# Mutating a minibinder against a DUF3127 domain-containing protein

Target, a DUF3127 domain-containing protein: MEIKGTIKKISATVQISERFRKREFVVEYASNPDYPQPLQFEMVQDRCELLDPFQEGQQVEISFDLRGREWTNPQGQVKYFNTLQAWKLVAEKSSANPAAPKPAKTETGPIPQEQPGWLENETSDDLPF

Starting binder: GKATFKDFQVAFDDLYDRDPDAAEEFADILLEGTREDAYAFVKQQGADISDAAVDAFYEYMAQ

Predicted complex (target, then binder):
Amino acid sequence: MEIKGTIKKISATVQISERFRKREFVVEYASNPDYPQPLQFEMVQDRCELLDPFQEGQQVEISFDLRGREWTNPQGQVKYFNTLQAWKLVAEKSSANPAAPKPAKTETGPIPQEQPGWLENETSDDLPF
Amino acid sequence: GKATFKDFQVAFDDLYDRDPDAAEEFADILLEGTREDAYAFVKQQGADISDAAVDAFYEYMAQ
């Protein structure tokens, strides 16, 4: 699965054991810009290093697997653990350090903000061609 | 008890070798669940990870 979002937080790698490490990061997903949803992702093992070139505030495309676990404790309480296990992270055009991406032949002004809230980077990925 | 973070790491790797999925689930519980959940999970898996070893993990993480 793939989503686009803005990195809100990058945690330090947790070396759980000599052979297993995890690195958590939070990406704000906002299909509706008024309602950003903070999603916690994790990288495991060597993939932890994929976060090294990225920074908070950067826009990215995340490829990940959905993992769900159900666990019942000894008191009979059922608990659900959902994990967004990322395996690829790519900088989005609009996630670059510049204030906003502009096509070379853009209109005047800094950023045309009168577009629908999803204009930044949506159409190119969903078009079947 | 009297366990070190190294004692936890050795025991975690032993679990990981036997059942990588269980080890990943345990890691999720350690980071997202409660300490009591971690104790209980280990016992349900029959893993040789003591409560003291789990405590050592959390003490290390709090530094």

Every structure and effect on binding described here is computed rather than measured.

## Variant 1

How do p.Glu25Asp and p.Leu31His, both in helix 2, affect the starting binder?

Result: The predicted effect is neutral. The shorter Asp25 keeps the salt bridge to target Arg69 and adds one to Arg67. His31 exchanges leucine's packing on target Lys22 for a hydrogen bond to target Glu24. Losses elsewhere, including binder Phe8 against target Ile16, may offset these gains. The starting binder remains the working design.

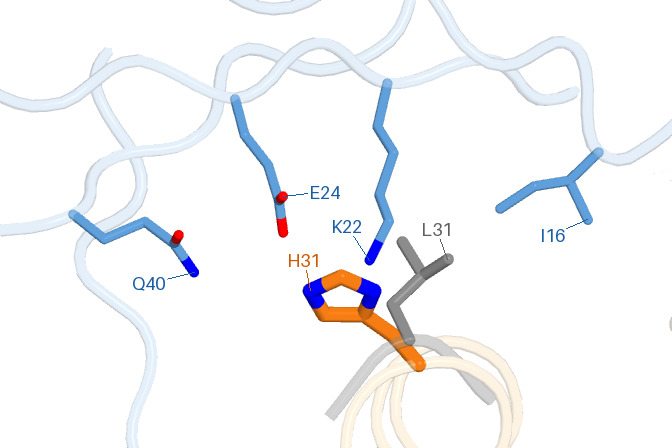
p.Leu31His, with the old side chain gray, the new one orange, and target Ile16, Lys22, Glu24 and Gln40 blue. The close-ups each come from a single predicted structure, whose polar contacts are dashed; the text follows the consensus of the predictions, so the two can differ.

## Variant 2

What follows when p.Asp13Asn in helix 1 and p.Asp37Ala in helix 3 remove two negative charges?

Result: The pair is predicted to diminish binding and is dropped. Binder Asp13 hydrogen-bonds to target Ser17 and the adjoining loop backbone, while Asp37 forms a salt bridge with target Lys79. The variant cannot be placed reliably on the target, so its contacts and each mutation's share are unknown.

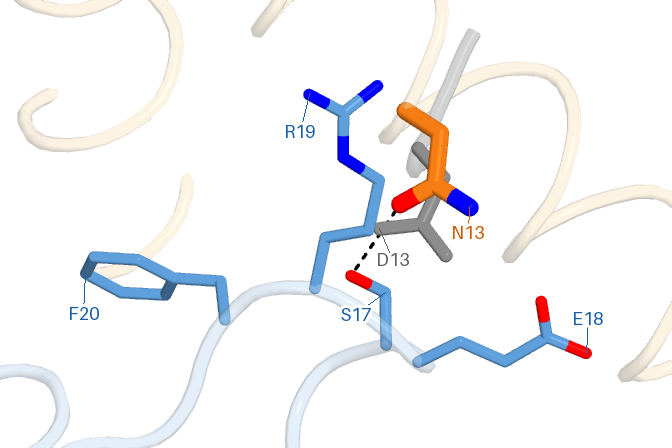
p.Asp13Asn beside target Ser17, Glu18, Arg19 and Phe20.

## Variant 3

What does an aromatic ring in helix 1, p.Gln9Tyr, do?

Result: Expected affinity is about the same. Gln9 rests on target Ser17, whereas Tyr9 spreads from target Gln15 to Glu18 and hydrogen-bonds to the backbone. Binder Leu31 meanwhile loses target Lys22. The wider footprint brings no net benefit, and Gln9 stays.

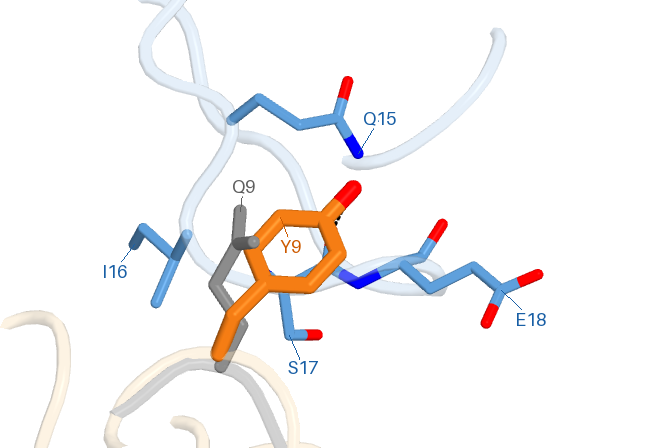
p.Gln9Tyr along target Gln15 to Glu18, with the old binder overlaid on the new pose.

## Variant 4

How does the binder respond to p.Asp28Leu in helix 2 with p.Asp37Asn?

Result: The predicted effect is negative, and both aspartates stay. Neutral replacements cannot form the salt bridges from Asp28 to target Lys22 and Arg69, or from Asp37 to target Lys79. That is a plausible cause, but the modelled complex is too uncertain to show new contacts.

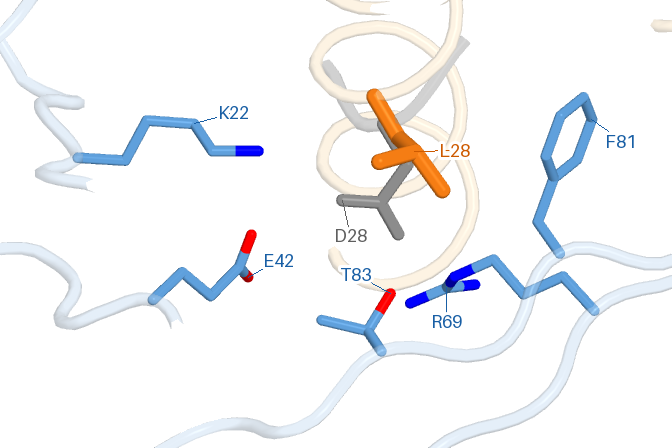
p.Asp28Leu among target Lys22, Glu42, Arg69, Phe81 and Thr83.

## Variant 5

What happens when p.Glu25Leu replaces an acid in helix 2 with a hydrophobic side chain?

Result: This mutation is predicted to boost binding greatly. Glu25 packs and pairs with target Arg69. Leu25 gives up the salt bridge but keeps the packing and also reaches target Trp71 and Phe81. Covering these aromatic rings appears more valuable than the charge pairing offered by glutamate or aspartate. Leu25 enters the working design.

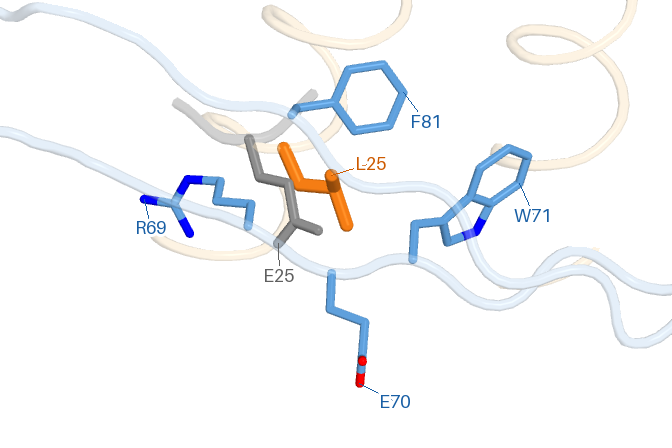
p.Glu25Leu beside target Arg69, Glu70, Trp71 and Phe81.

## Variant 6

What comes of two tyrosines in helix 2, p.Glu24Tyr and p.Glu32Tyr?

Result: Together they are expected to enhance affinity, and both are carried forward. Binder Tyr24 loses salt bridges to target Arg67 and Arg69, still lies against Phe20 and Arg69, and hydrogen-bonds to Gln45. Binder Glu32 sits near the like-charged target Glu24, whereas Tyr32 hydrogen-bonds to that residue and Glu42 while retaining Phe81. Relief of repulsion may contribute, though neither mutation is tested alone.

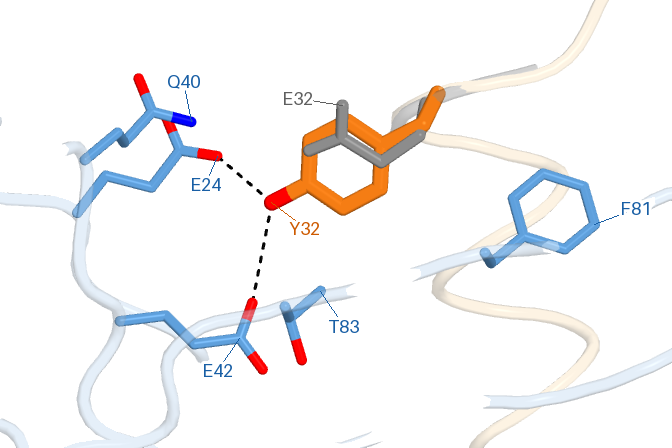
p.Glu32Tyr among target Glu24, Gln40, Glu42, Phe81 and Thr83.

## Variant 7

How does p.Lys2Pro, in the binder's N-terminal loop, fare with p.Tyr32Ile?

Result: The predicted effect is positive, and both join the working design. Neither lysine nor proline at position 2 touches the target consistently. Ile32 keeps target Phe81 without tyrosine's hydrogen bonds, suggesting those are dispensable. Elsewhere, binder Asp13 gains a salt bridge to target Arg19, and Leu31 reaches target Ile16. The contacts do not reveal which mutation is responsible.

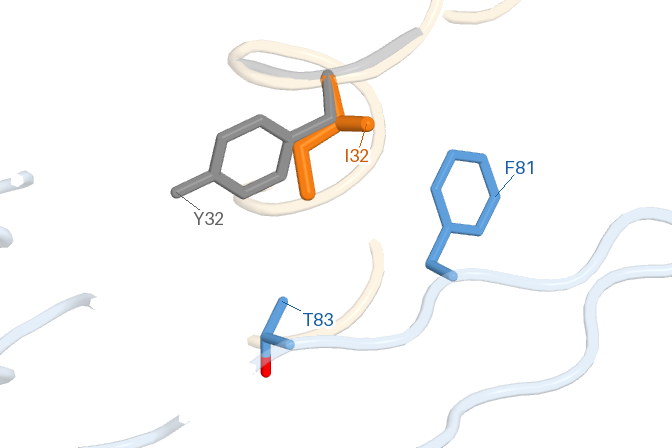
p.Tyr32Ile beside target Phe81 and Thr83, with the old binder overlaid on the new pose.

## Variant 8

What is the effect of adding a hydroxyl in helix 1 through p.Phe8Tyr?

Result: It is expected to reduce affinity, so Phe8 stays. Tyr8 retains the packing on target Ile16 and adds a hydrogen bond to its backbone. However, binder Gln9 loses its bond to target Gln15, and binder Tyr16 leaves target Phe20. Accommodating the hydroxyl may shift the helix.

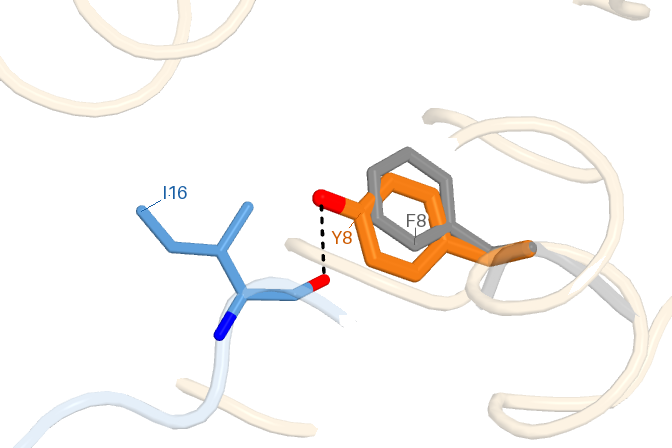
p.Phe8Tyr beside target Ile16.

## Variant 9

What if p.Phe8Tyr is combined with p.Asp37Ile?

Result: The predicted effect is strongly negative, and neither is kept. Tyr8 makes the same contacts as before. Ile37 still touches target Trp71 and Lys79 and adds Phe81, but forfeits the Lys79 salt bridge. Because p.Phe8Tyr alone costs less, the extra loss probably comes from position 37, where charge seems to outweigh added packing.

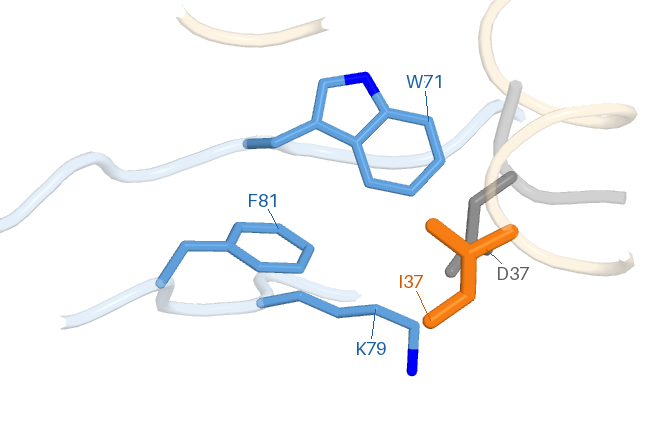
p.Asp37Ile beside target Trp71, Lys79 and Phe81.

## Variant 10

How do p.Asp21Leu and p.Leu25Tyr, one turn apart in helix 2, perform?

Result: They are predicted to diminish binding sharply and are set aside. Asp21 only grazes target Arg69, and Leu21 makes no lasting contact. Tyr25 keeps target Arg69 but loses Trp71 and Phe81. The larger ring may fit poorly where leucine sits, although a contribution from position 21 cannot be excluded.

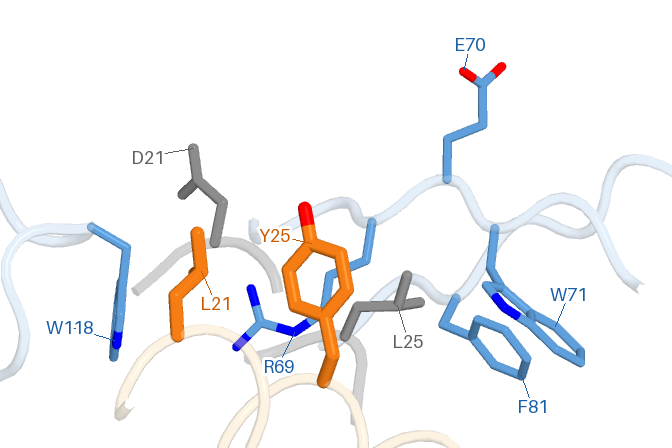
p.Leu25Tyr and p.Asp21Leu with target Arg69, Glu70, Trp71, Phe81 and Trp118.

## Variant 11

What does a positive charge in helix 2, p.Ile32Arg, change?

Result: Predicted binding holds level. Arg32 preserves the packing on target Phe81, touches Thr83, bonds to the Asn82 backbone and forms a salt bridge with target Glu24. The cost of desolvating and ordering a long charged side chain may cancel these additions. The working design keeps Ile32.

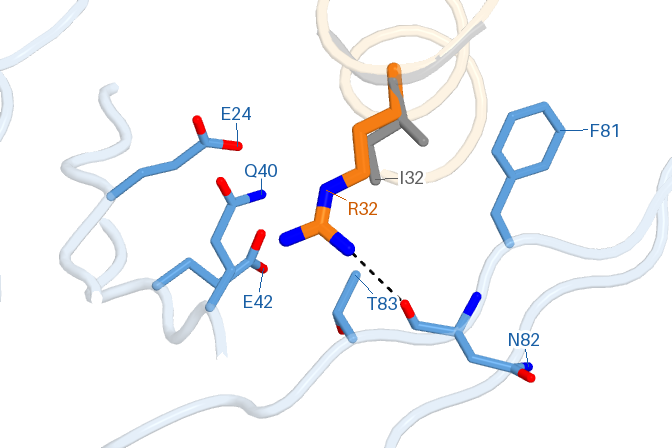
p.Ile32Arg among target Glu24, Glu42, Phe81, Asn82 and Thr83.

## Variant 12

What results from pairing p.Gln9Val with p.Leu31Lys?

Result: The pair is expected to reduce affinity substantially and is dropped. Val9 touches target Ser17 and Glu18 but lacks glutamine's hydrogen bond to the Gln15 backbone. Lys31 gains a salt bridge to target Glu24 while abandoning Ile16 and Lys22. Salt bridges from helix 1 to target Glu18 and Arg19 also disappear. The new charge pair apparently cannot repay these combined losses.

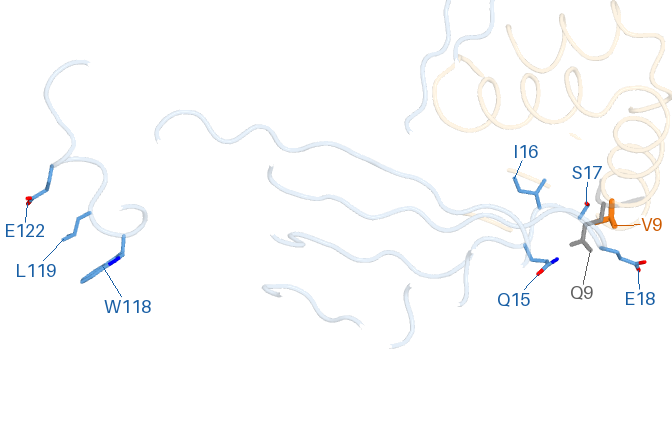
p.Gln9Val with target Gln15 to Glu18, Trp118, Leu119 and Glu122.

## Variant 13

How do two longer side chains in helix 3, p.Asp37Glu and p.Ala40Leu, fare?

Result: Little change in affinity is expected, and neither is adopted. Glu37 reproduces aspartate's contacts with target Trp71 and Lys79, including the salt bridge. Leu40 keeps alanine's contacts with target Trp71 and Pro74 and adds Asn73 and Gln75, polar neighbours that may offer leucine little reward.

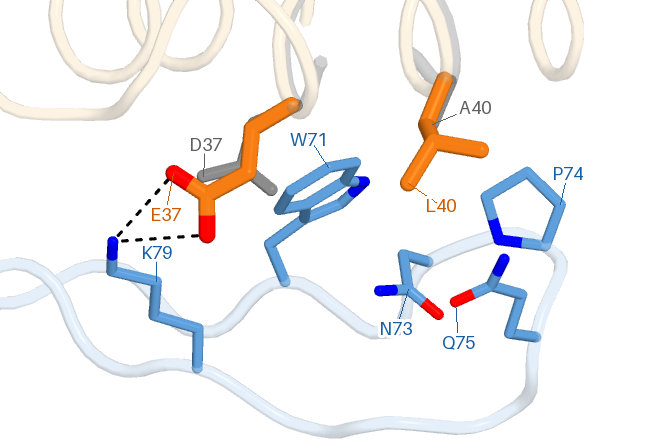
p.Ala40Leu and p.Asp37Glu beside target Trp71, Asn73, Pro74, Gln75 and Lys79.

## Variant 14

What happens when p.Phe12Ile swaps a ring in helix 1 for a branched side chain?

Result: The swap is predicted to diminish binding. Phe12 spans target Ile16, Ser17 and Phe20, whereas Ile12 reaches only Phe20. Binder Asp13 also loses its salt bridge to target Arg19. The broad ring probably helps seat this helix, and it is retained.

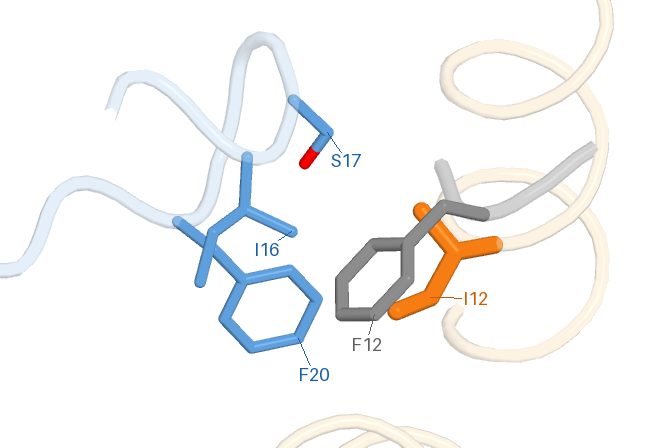
p.Phe12Ile beside target Ile16, Ser17 and Phe20.

## Variant 15

How does the working design respond to p.Asp28Trp in helix 2?

Result: The predicted effect is large and negative. Trp28 lies across target Arg67, Gly68, Arg69, Phe81 and Thr83, but loses aspartate's salt bridges to Lys22 and Arg69. Binder Asp13 again loses its pairing with target Arg19. A small acid seems better suited between two basic residues, consistent with variant 4, and Asp28 stays.

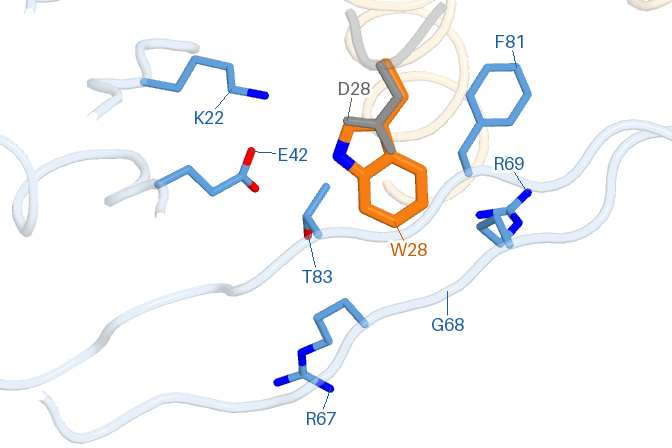
p.Asp28Trp among target Lys22, Arg67, Arg69, Phe81 and Thr83.

## Variant 16

What do p.Asp37Trp in helix 3 and p.Met61Leu in helix 4 do together?

Result: They are expected to reduce affinity and are not kept. Like isoleucine, Trp37 adds target Phe81 but sacrifices the Lys79 salt bridge. Leu61 touches target Leu119 in place of Val14, and binder Asp28 loses its bridge to target Arg69. Either mutation could account for the decline.

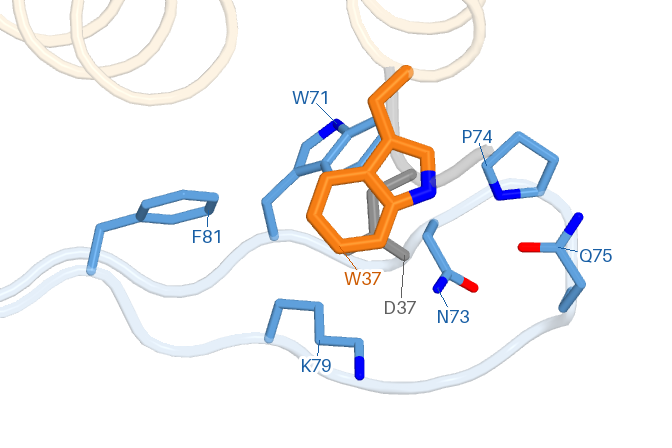
p.Asp37Trp with target Trp71, Pro74, Lys79 and Phe81.

## What the target wants

The best design overall is variant 7, which carries p.Lys2Pro, p.Glu24Tyr, p.Glu25Leu and p.Glu32Ile and is predicted to bind far better than the starting binder.

Final sequence: GPATFKDFQVAFDDLYDRDPDAAYLFADILLIGTREDAYAFVKQQGADISDAAVDAFYEYMAQ

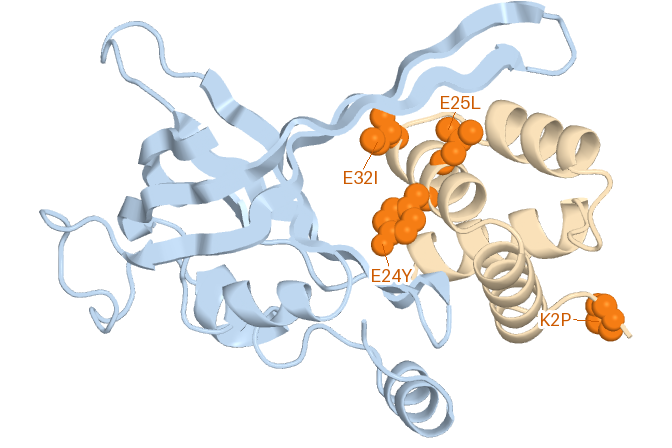
The final complex, with the target pale blue, the binder pale orange and side chains that differ from the start as orange spheres.

The predictions favor hydrophobic cover over two target patches. At target Trp71 and Phe81, leucine at binder position 25 gives the clearest gain, with Ile29 and Phe41 packing alongside. At target Ile16 and Phe20, they favor phenylalanine at binder positions 8 and 12, accompanied by Tyr24 and Leu31. Binder position 32 accepts isoleucine or arginine, both touching target Phe81, while an acid there faces like charges.

Around these patches, the predictions favor acids opposite the target's basic residues: binder Asp28 between Lys22 and Arg69, aspartate or glutamate at binder position 37 facing Lys79 and, less certainly, binder Asp13 by Arg19. They argue against tyrosine at binder position 8, isoleucine at 12 and, on evidence from paired mutations, tyrosine at 25 or lysine at 31. They also disfavor trading the salt bridges at 28 and 37 for hydrophobic bulk, even when the new side chain touches more of the target.